# Mutating an antibody Fv against a DUF2480 family protein

The target is a bacterial DUF2480 family protein: MKTIFLDDFLINGILKEKAFNEKVNKLNWDEFIDKRVLIKGCTNVPVPTWAYLIITARLSQKAKRIYFGEIKRPIEIYNREKSND

The starting Fv, with heavy and light chains each numbered sequentially: VH: QVQLVESGGGVVHPGRSLRLSCAASGFTFSNAYMHWVRQAPGKGLEWVAVIFAGDGSKYYGDSVKGRFTISRDNSKNTLYLQMHSLRAEDTAVYYCAKGGDYGPYVQDLDSDFTLDVWGQGTLVTVSS VL: QSVLTQPPSVSEAPRQRVTISCSGSSSDLMDNDINWYQQLPGKAPKLLIYYNNKRPSGVSDRFSGSKSGTSASLAISGLQSEDEADYYCAAFEFGQARLVFGTGTKVTVL

The two are predicted to dock like this:
Amino acid sequence: MKTIFLDDFLINGILKEKAFNEKVNKLNWDEFIDKRVLIKGCTNVPVPTWAYLIITARLSQKAKRIYFGEIKRPIEIYNREKSND
Amino acid sequence: QVQLVESGGGVVHPGRSLRLSCAASGFTFSNAYMHWVRQAPGKGLEWVAVIFAGDGSKYYGDSVKGRFTISRDNSKNTLYLQMHSLRAEDTAVYYCAKGGDYGPYVQDLDSDFTLDVWGQGTLVTVSS
Amino acid sequence: QSVLTQPPSVSEAPRQRVTISCSGSSSDLMDNDINWYQQLPGKAPKLLIYYNNKRPSGVSDRFSGSKSGTSASLAISGLQSEDEADYYCAAFEFGQARLVFGTGTKVTVL
């Protein structure tokens, strides 16, 4: 079970699109192959919709299940087995 | 060398409060996910609580939720368990345990709940 | 409530192989990785196996773990008197944000 912390992408309290994409490109996406993955948002700032879309698009090529929100009672947003139905 | 030493156990009456401490050394304490686990005499292990590195999120076992509070002081390398409204069934050896370390961007939650270093425990006895 | 069920005890002669099963109360619980802990008499628990089948540094290769979709297993080969202990499986339960320990198994060397 992997978790991506969007708080770690903040630069001076802001998600900057260019820097975000550069850091995303440097992640080892093969670590997510066939994993359950939680996308955890920022604690003190709103997350732009494009940030979630970029991460979800990358994960859907690798992960078996994708969740959004908190570790407790997360929302499942993608299931590879159900998406094939 | 990674080491955890619990203290603060003792004999207390039901309904009383007690605070446990865990002194940590040999690792960067502020990066570690820290846990309490207990074991009643002659019984199995029961997970009690975790405090996350990073955002400091706290989660509790159902049997202690609302009565126990986990906390940490990173400046003192110390983990705490504040116990209120103690009951006879809280009688146990209480272990401090180290989970995984906080890493930037991507965390492995299974690592954070893998307890690779344990203290020797401190006994709490709740009796009338 | 989620439960990891283990046999209460297993016994074997020295130098033999023993296995300990760990069965979850649901398939969702068993979709988590399983760890194993050894607790020698009067001692704190020690991590023995993590992520189903991996050994920490310093753990003998006589200990091995495996998992199939409905259960996990710990095997101890070449059984020795020092292996007499309680053994617990454990899993992080995603969605409930908690650690679940198994019911525990006492290993006796005959």

Every structure and change in binding here is a prediction, not a measurement.

## Round 1

Problem: Light F92 rests against target I71. Is binding weaker or stronger with light F92M?

Solution: Neither; predicted binding is about the same, and the starting design remains the current lead. Methionine finds no steady partner, and light F94 and G95 also let go of target I71, suggesting some tolerance in this patch.

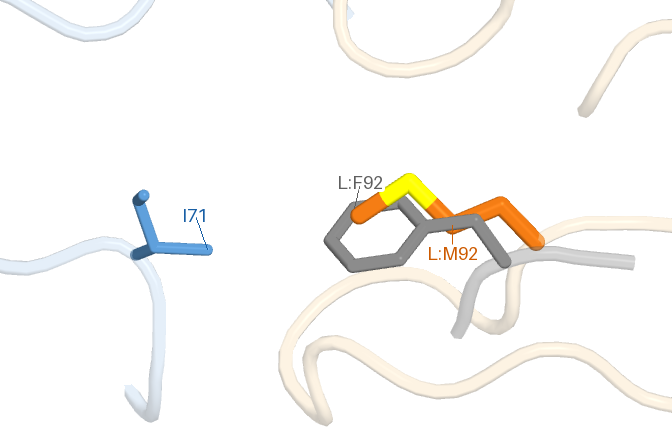
Light F92M beside target I71, with the old side chain gray, the new one orange and target residues blue. Only one of the repeated predictions is pictured each time, with dashes for its possible hydrogen bonds; the text counts only contacts that most of the models share.

## Round 2

Problem: Heavy Q107 pairs backbones with target T3 and touches F5; light F94 covers target M1, L38, Y67, I71 and P74. Heavy Q107D + light F94Q would impair recognition. True?

Solution: Not true; predicted recognition improves, making this the current lead. Heavy D107 keeps the same contacts. Light Q94 hydrogen-bonds to target R36 but gives up L38, I71 and P74. This round alone cannot say which mutation helps.

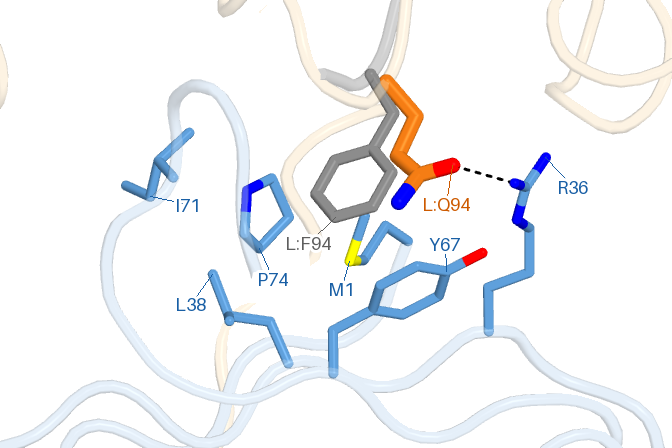
Light F94Q among target M1, R36, L38, Y67, I71 and P74.

## Round 3

Problem: Heavy D107 bonds to the backbone of target T3 and lies against F5. What does heavy D107E do to binding?

Solution: It impairs predicted binding, so aspartate stays. Glutamate preserves both charge and contacts, which leaves its extra length as the likely cost.

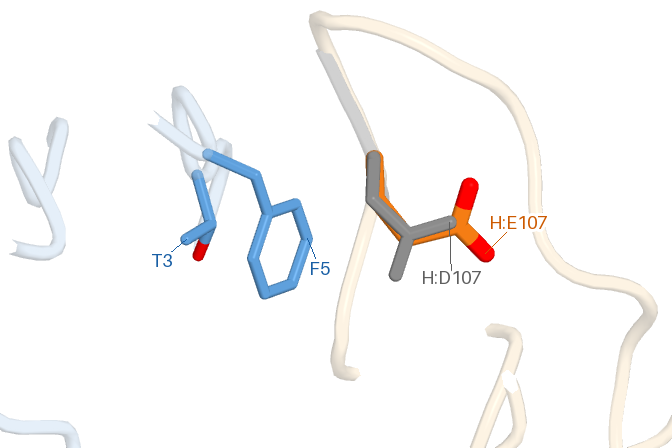
Heavy D107E beside target T3 and F5.

## Round 4

Problem: Heavy K58 and light N32 have no steady partners, heavy D107 meets target T3 and F5, and light Q94 meets target M1, R36 and Y67. Weaker or stronger with heavy K58T + heavy D107Q + light N32D + light Q94F?

Solution: Weaker, by prediction, so the current lead stands. Light D32 gains a salt bridge to target R36, light F94 regains its hydrophobic patch, and heavy T58 stays unengaged. Losing heavy D107 may outweigh those gains, although no mutation is isolated.

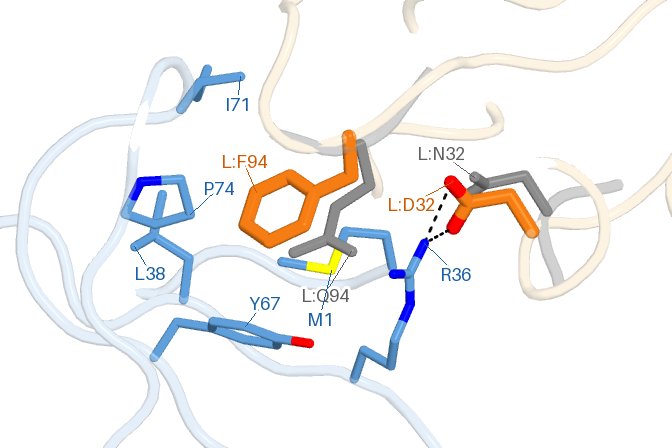
Light Q94F + light N32D near target M1, R36, L38, Y67, I71 and P74.

## Round 5

Problem: Heavy D108 forms a salt bridge with target K2. Heavy D108Y would impair recognition. True?

Solution: True; modelled recognition is impaired, and the mutation is dropped. Tyrosine lies against target M1 and K2, but this packing apparently does not replace what aspartate provides.

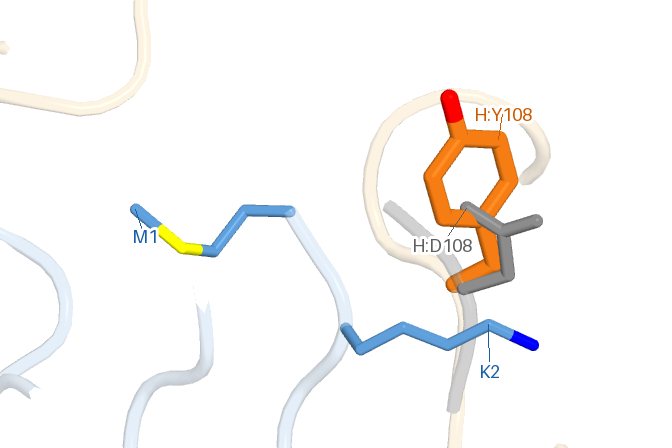
Heavy D108Y beside target M1 and K2.

## Round 6

Problem: Heavy P104 grazes target D8, while heavy D108 pairs with target K2. Explain what heavy P104Y + heavy D108I does to binding.

Solution: It greatly impairs predicted binding, and neither mutation is kept. The variant cannot be placed reliably, so its contacts are unknown. Removing a loop-stiffening proline along with a charge pair may unsettle heavy CDR3.

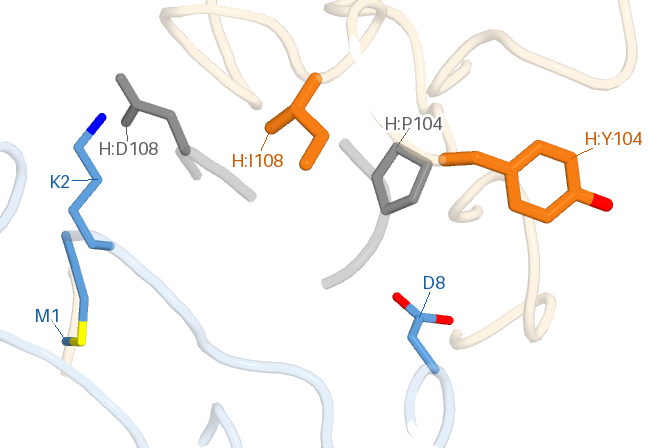
Heavy P104Y + heavy D108I overlaid on the earlier pose, near target M1, K2 and D8.

## Round 7

Problem: Heavy G103 brushes target D8, and heavy D108 still pairs with target K2. Weaker or stronger with heavy G103V + heavy D108W?

Solution: Neither; computed binding holds about level, and the current lead stays. Valine has no steady contact, while tryptophan leans on target M1 and K2. The salt bridge thus seems replaceable, though either mutation could be compensating.

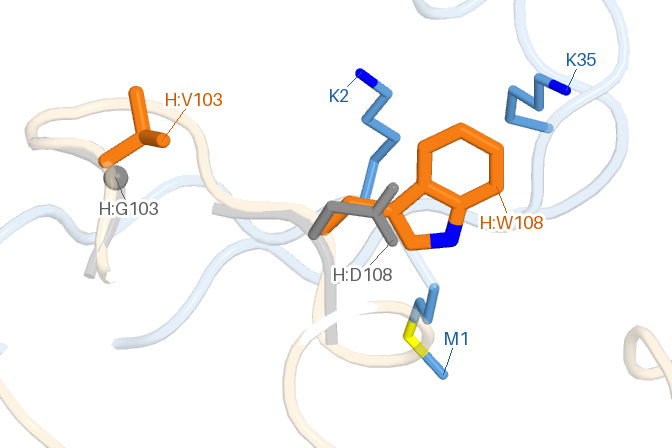
Heavy G103V + heavy D108W near target M1, K2 and K35.

## Round 8

Problem: Heavy D108 offers its negative charge to target K2. Heavy D108E would impair recognition. True?

Solution: True; predicted recognition falls sharply, so aspartate remains. Glutamate keeps the salt bridge and bonds to the backbone of target M1, but light Q94 loses target R36 and Y67. The longer side chain may shift the antibody at the light chain's expense.

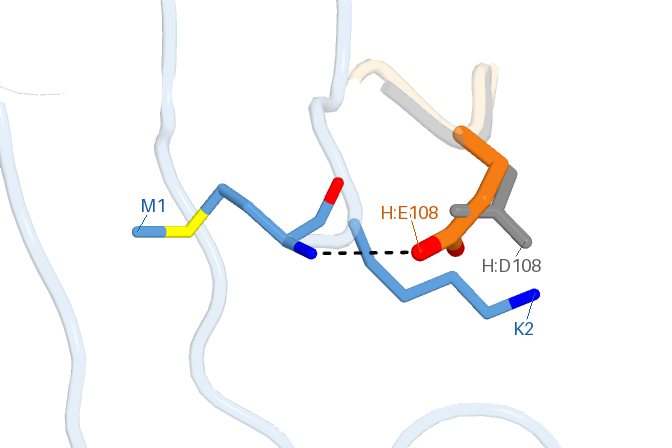
Heavy D108E beside target M1 and K2.

## Round 9

Problem: Heavy V106 nestles against target L27 and F32. What does heavy V106K do to binding?

Solution: It severely impairs modelled binding and is discarded. No dependable bound structure emerges. Pushing a long, charged side chain into a hydrophobic site is the likely penalty.

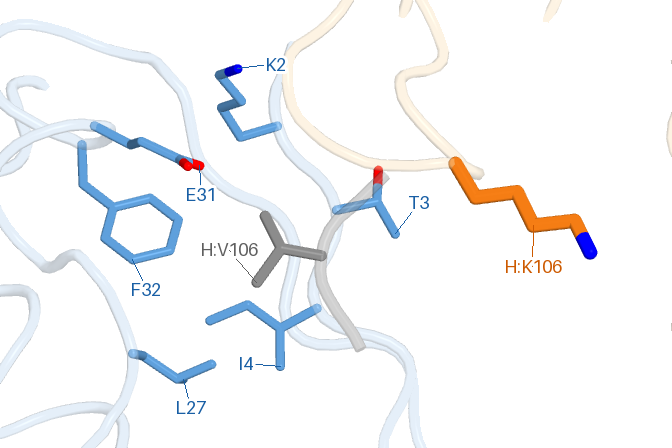
Heavy V106K overlaid on the earlier pose, near target K2, I4, L27, E31 and F32.

## Round 10

Problem: Heavy Y105 bonds through its backbone to target F5 and D8 and lies against D8, F9 and K23; light G95 pairs backbones with target R73. Weaker or stronger with heavy Y105E + light G95S?

Solution: Far weaker, by prediction; the current lead holds. Those backbone bonds survive and glutamate forms a salt bridge with target K23, but light Q94 loses target R36 and Y67. Losing either the aromatic ring or glycine's flexibility could be responsible.

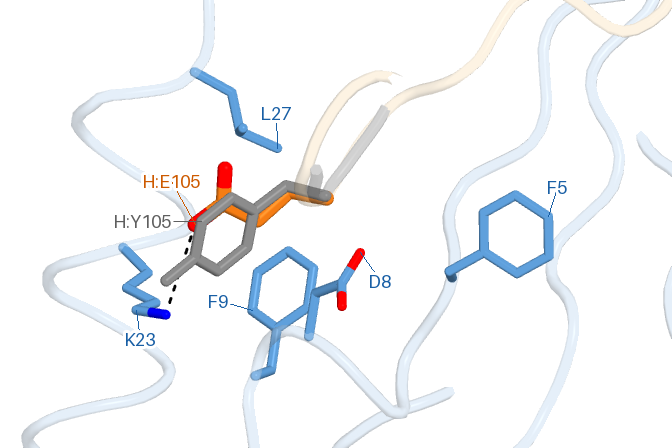
Heavy Y105E among target F5, D8, F9, K23 and L27.

## Round 11

Problem: Heavy D107 meets target T3 and F5, and light G95 bonds to target R73. Heavy D107L + light G95Q would impair recognition. True?

Solution: True; a large loss is predicted, and both are dropped. Without a trustworthy structure, contacts cannot explain it. Either position may resist a larger side chain.

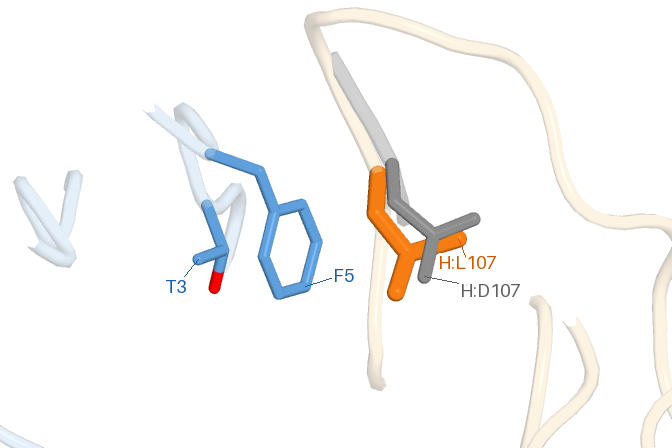
Heavy D107L beside target T3 and F5.

## Round 12

Problem: Light F92 currently lacks a steady partner, while light G95 holds the backbone of target R73. Explain what light F92M + light G95K does to binding.

Solution: It greatly impairs computed binding, leaving the current lead in place. The bound arrangement is uncertain. Because light F92M is neutral in the starting design, suspicion falls on lysine, bulky and positive near target K72 and R73.

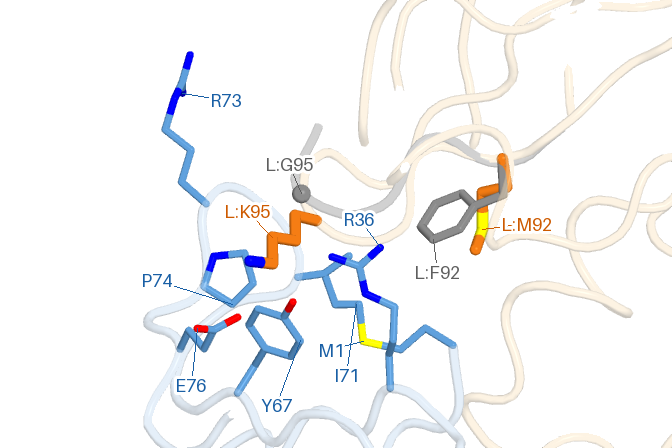
Light F92M + light G95K overlaid on the earlier pose, near target Y67, I71, R73 and P74.

## Round 13

Problem: Light Q94 hydrogen-bonds to target R36 and touches M1 and Y67. Weaker or stronger with light Q94F?

Solution: Stronger, by prediction, and this becomes the current lead. The ring covers target M1, L38, Y67, I71 and P74, apparently a better bargain than the hydrogen bond. Only heavy Q107D now differs from the start, so it earns the credit for round 2.

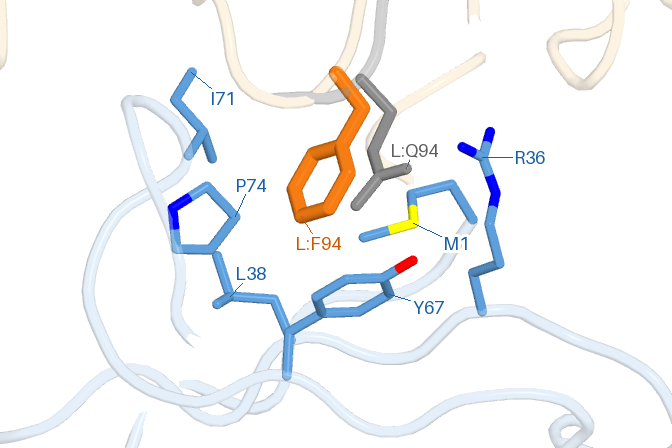
Light Q94F among target M1, R36, L38, Y67, I71 and P74.

## Round 14

Problem: Heavy D112 makes no lasting contact, and light Q96 skims target I71 and K72. Heavy D112R + light Q96G would impair recognition. True?

Solution: True; predicted recognition declines, and the pair is set aside. Arginine finds no steady partner, glycine only grazes target K72, and heavy D110 stops packing against target M1. These small changes do not clearly explain the loss.

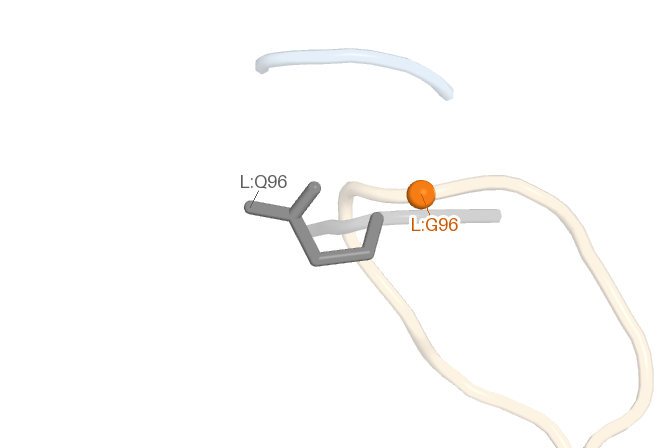
Light Q96G, with no target residue near enough to draw.

## Round 15

Problem: Heavy V106 touches target K2, L27 and F32, and heavy D107 meets target T3 and F5. Light F92 touches target I71, and light G95 bonds to target I71 and R73. What does heavy V106S + heavy D107E + light F92W + light G95L do to binding?

Solution: It severely impairs predicted binding, and nothing is kept. No reliable structure results. Lost hydrophobic packing, a longer acid and crowding at the glycine are all plausible causes.

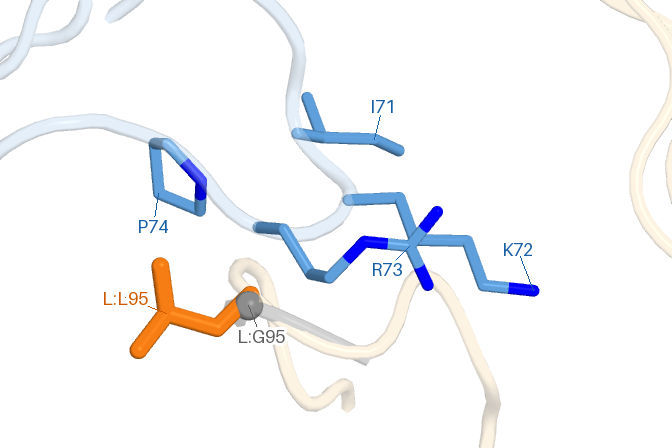
Light G95L overlaid on the earlier pose, near target I71, K72, R73 and P74.

## Round 16

Problem: Heavy S57 grazes target K40, heavy G103 brushes target F5 and D8, heavy D112 is unengaged, and light N32 hydrogen-bonds to target R36. Weaker or stronger with heavy S57E + heavy G103K + heavy D112R + light N32D?

Solution: Stronger, by prediction; all four enter the current lead. Heavy E57 forms a salt bridge with target K40 despite nearby target E70, and light D32 forms one with target R36. Heavy R112 hydrogen-bonds to target T3 and lies against F5, which heavy K103 only skims. Better charge matching probably contributes, but no mutation can claim the gain alone: heavy D112R and light N32D also appear in losing combinations.

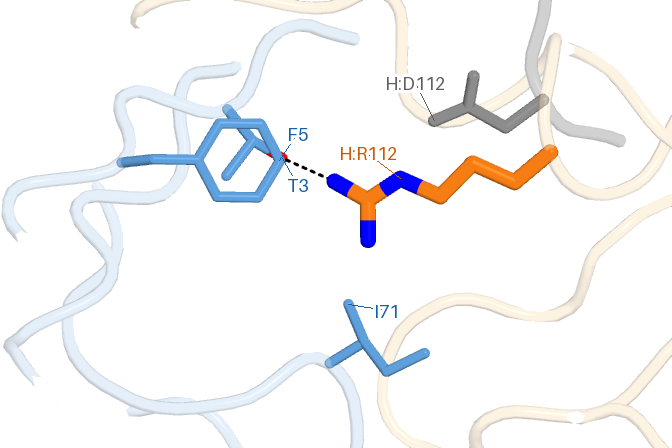
Heavy D112R beside target T3, F5 and I71.

## Round 17

Problem: Heavy Y59 rests on target I71 and K72; light F94 covers target M1, Y67, I71 and P74. Heavy Y59W + light F94L would impair recognition. True?

Solution: True; modelled recognition drops steeply, so the current lead stands. Both replacements keep the same partners, but heavy D55 loses its salt bridge to target K40. A poorer fit at either position may be the cause.

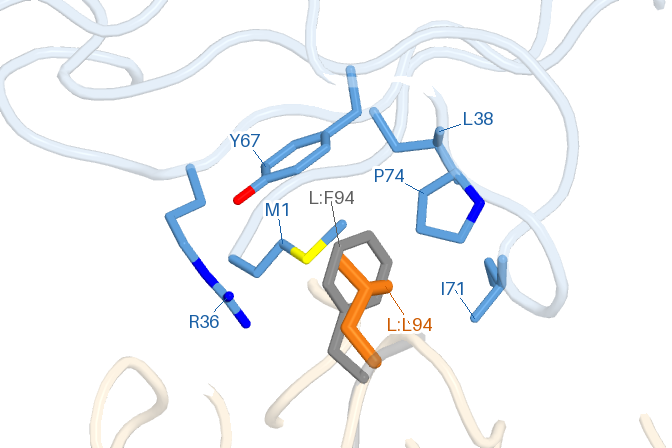
Light F94L among target M1, R36, L38, Y67, I71 and P74.

## What the target wants

The best design comes from round 16 and is predicted to bind far better than the start. It carries heavy S57E + heavy G103K + heavy Q107D + heavy D112R + light N32D: VH: QVQLVESGGGVVHPGRSLRLSCAASGFTFSNAYMHWVRQAPGKGLEWVAVIFAGDGEKYYGDSVKGRFTISRDNSKNTLYLQMHSLRAEDTAVYYCAKGGDYKPYVDDLDSRFTLDVWGQGTLVTVSS VL: QSVLTQPPSVSEAPRQRVTISCSGSSSDLMDDDINWYQQLPGKAPKLLIYYNNKRPSGVSDRFSGSKSGTSASLAISGLQSEDEADYYCAAFEFGQARLVFGTGTKVTVL

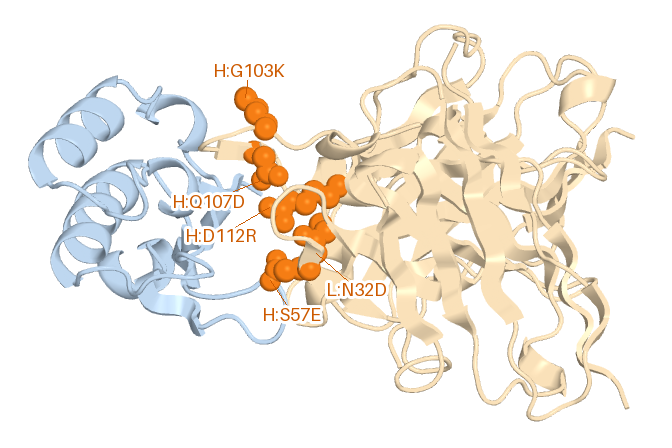
The final complex, with the target pale blue, the binder pale orange and side chains that differ from the start as orange spheres.

The predictions favor a heavy CDR3 that pairs backbones with target M1, T3 and F5 through heavy L109, D107 and Y105. Single mutations support hydrophobic valine at heavy 106, facing target F32, and short aspartates at heavy 107 and 108. Support for the aromatic ring at heavy 105 comes only from a paired change.

Around target Y67, I71 and P74, they favor phenylalanine at light 94 and probably glycine at light 95, whose replacements all occur in combinations that fare very poorly. Acids at heavy 57 and light 32, facing target K40 and R36, are favored as a group with heavy K103 and R112.

They argue against lysine at heavy 106, lengthening the aspartates at heavy 107 or 108 to glutamate, and trading the light F94 ring for a hydrogen bond.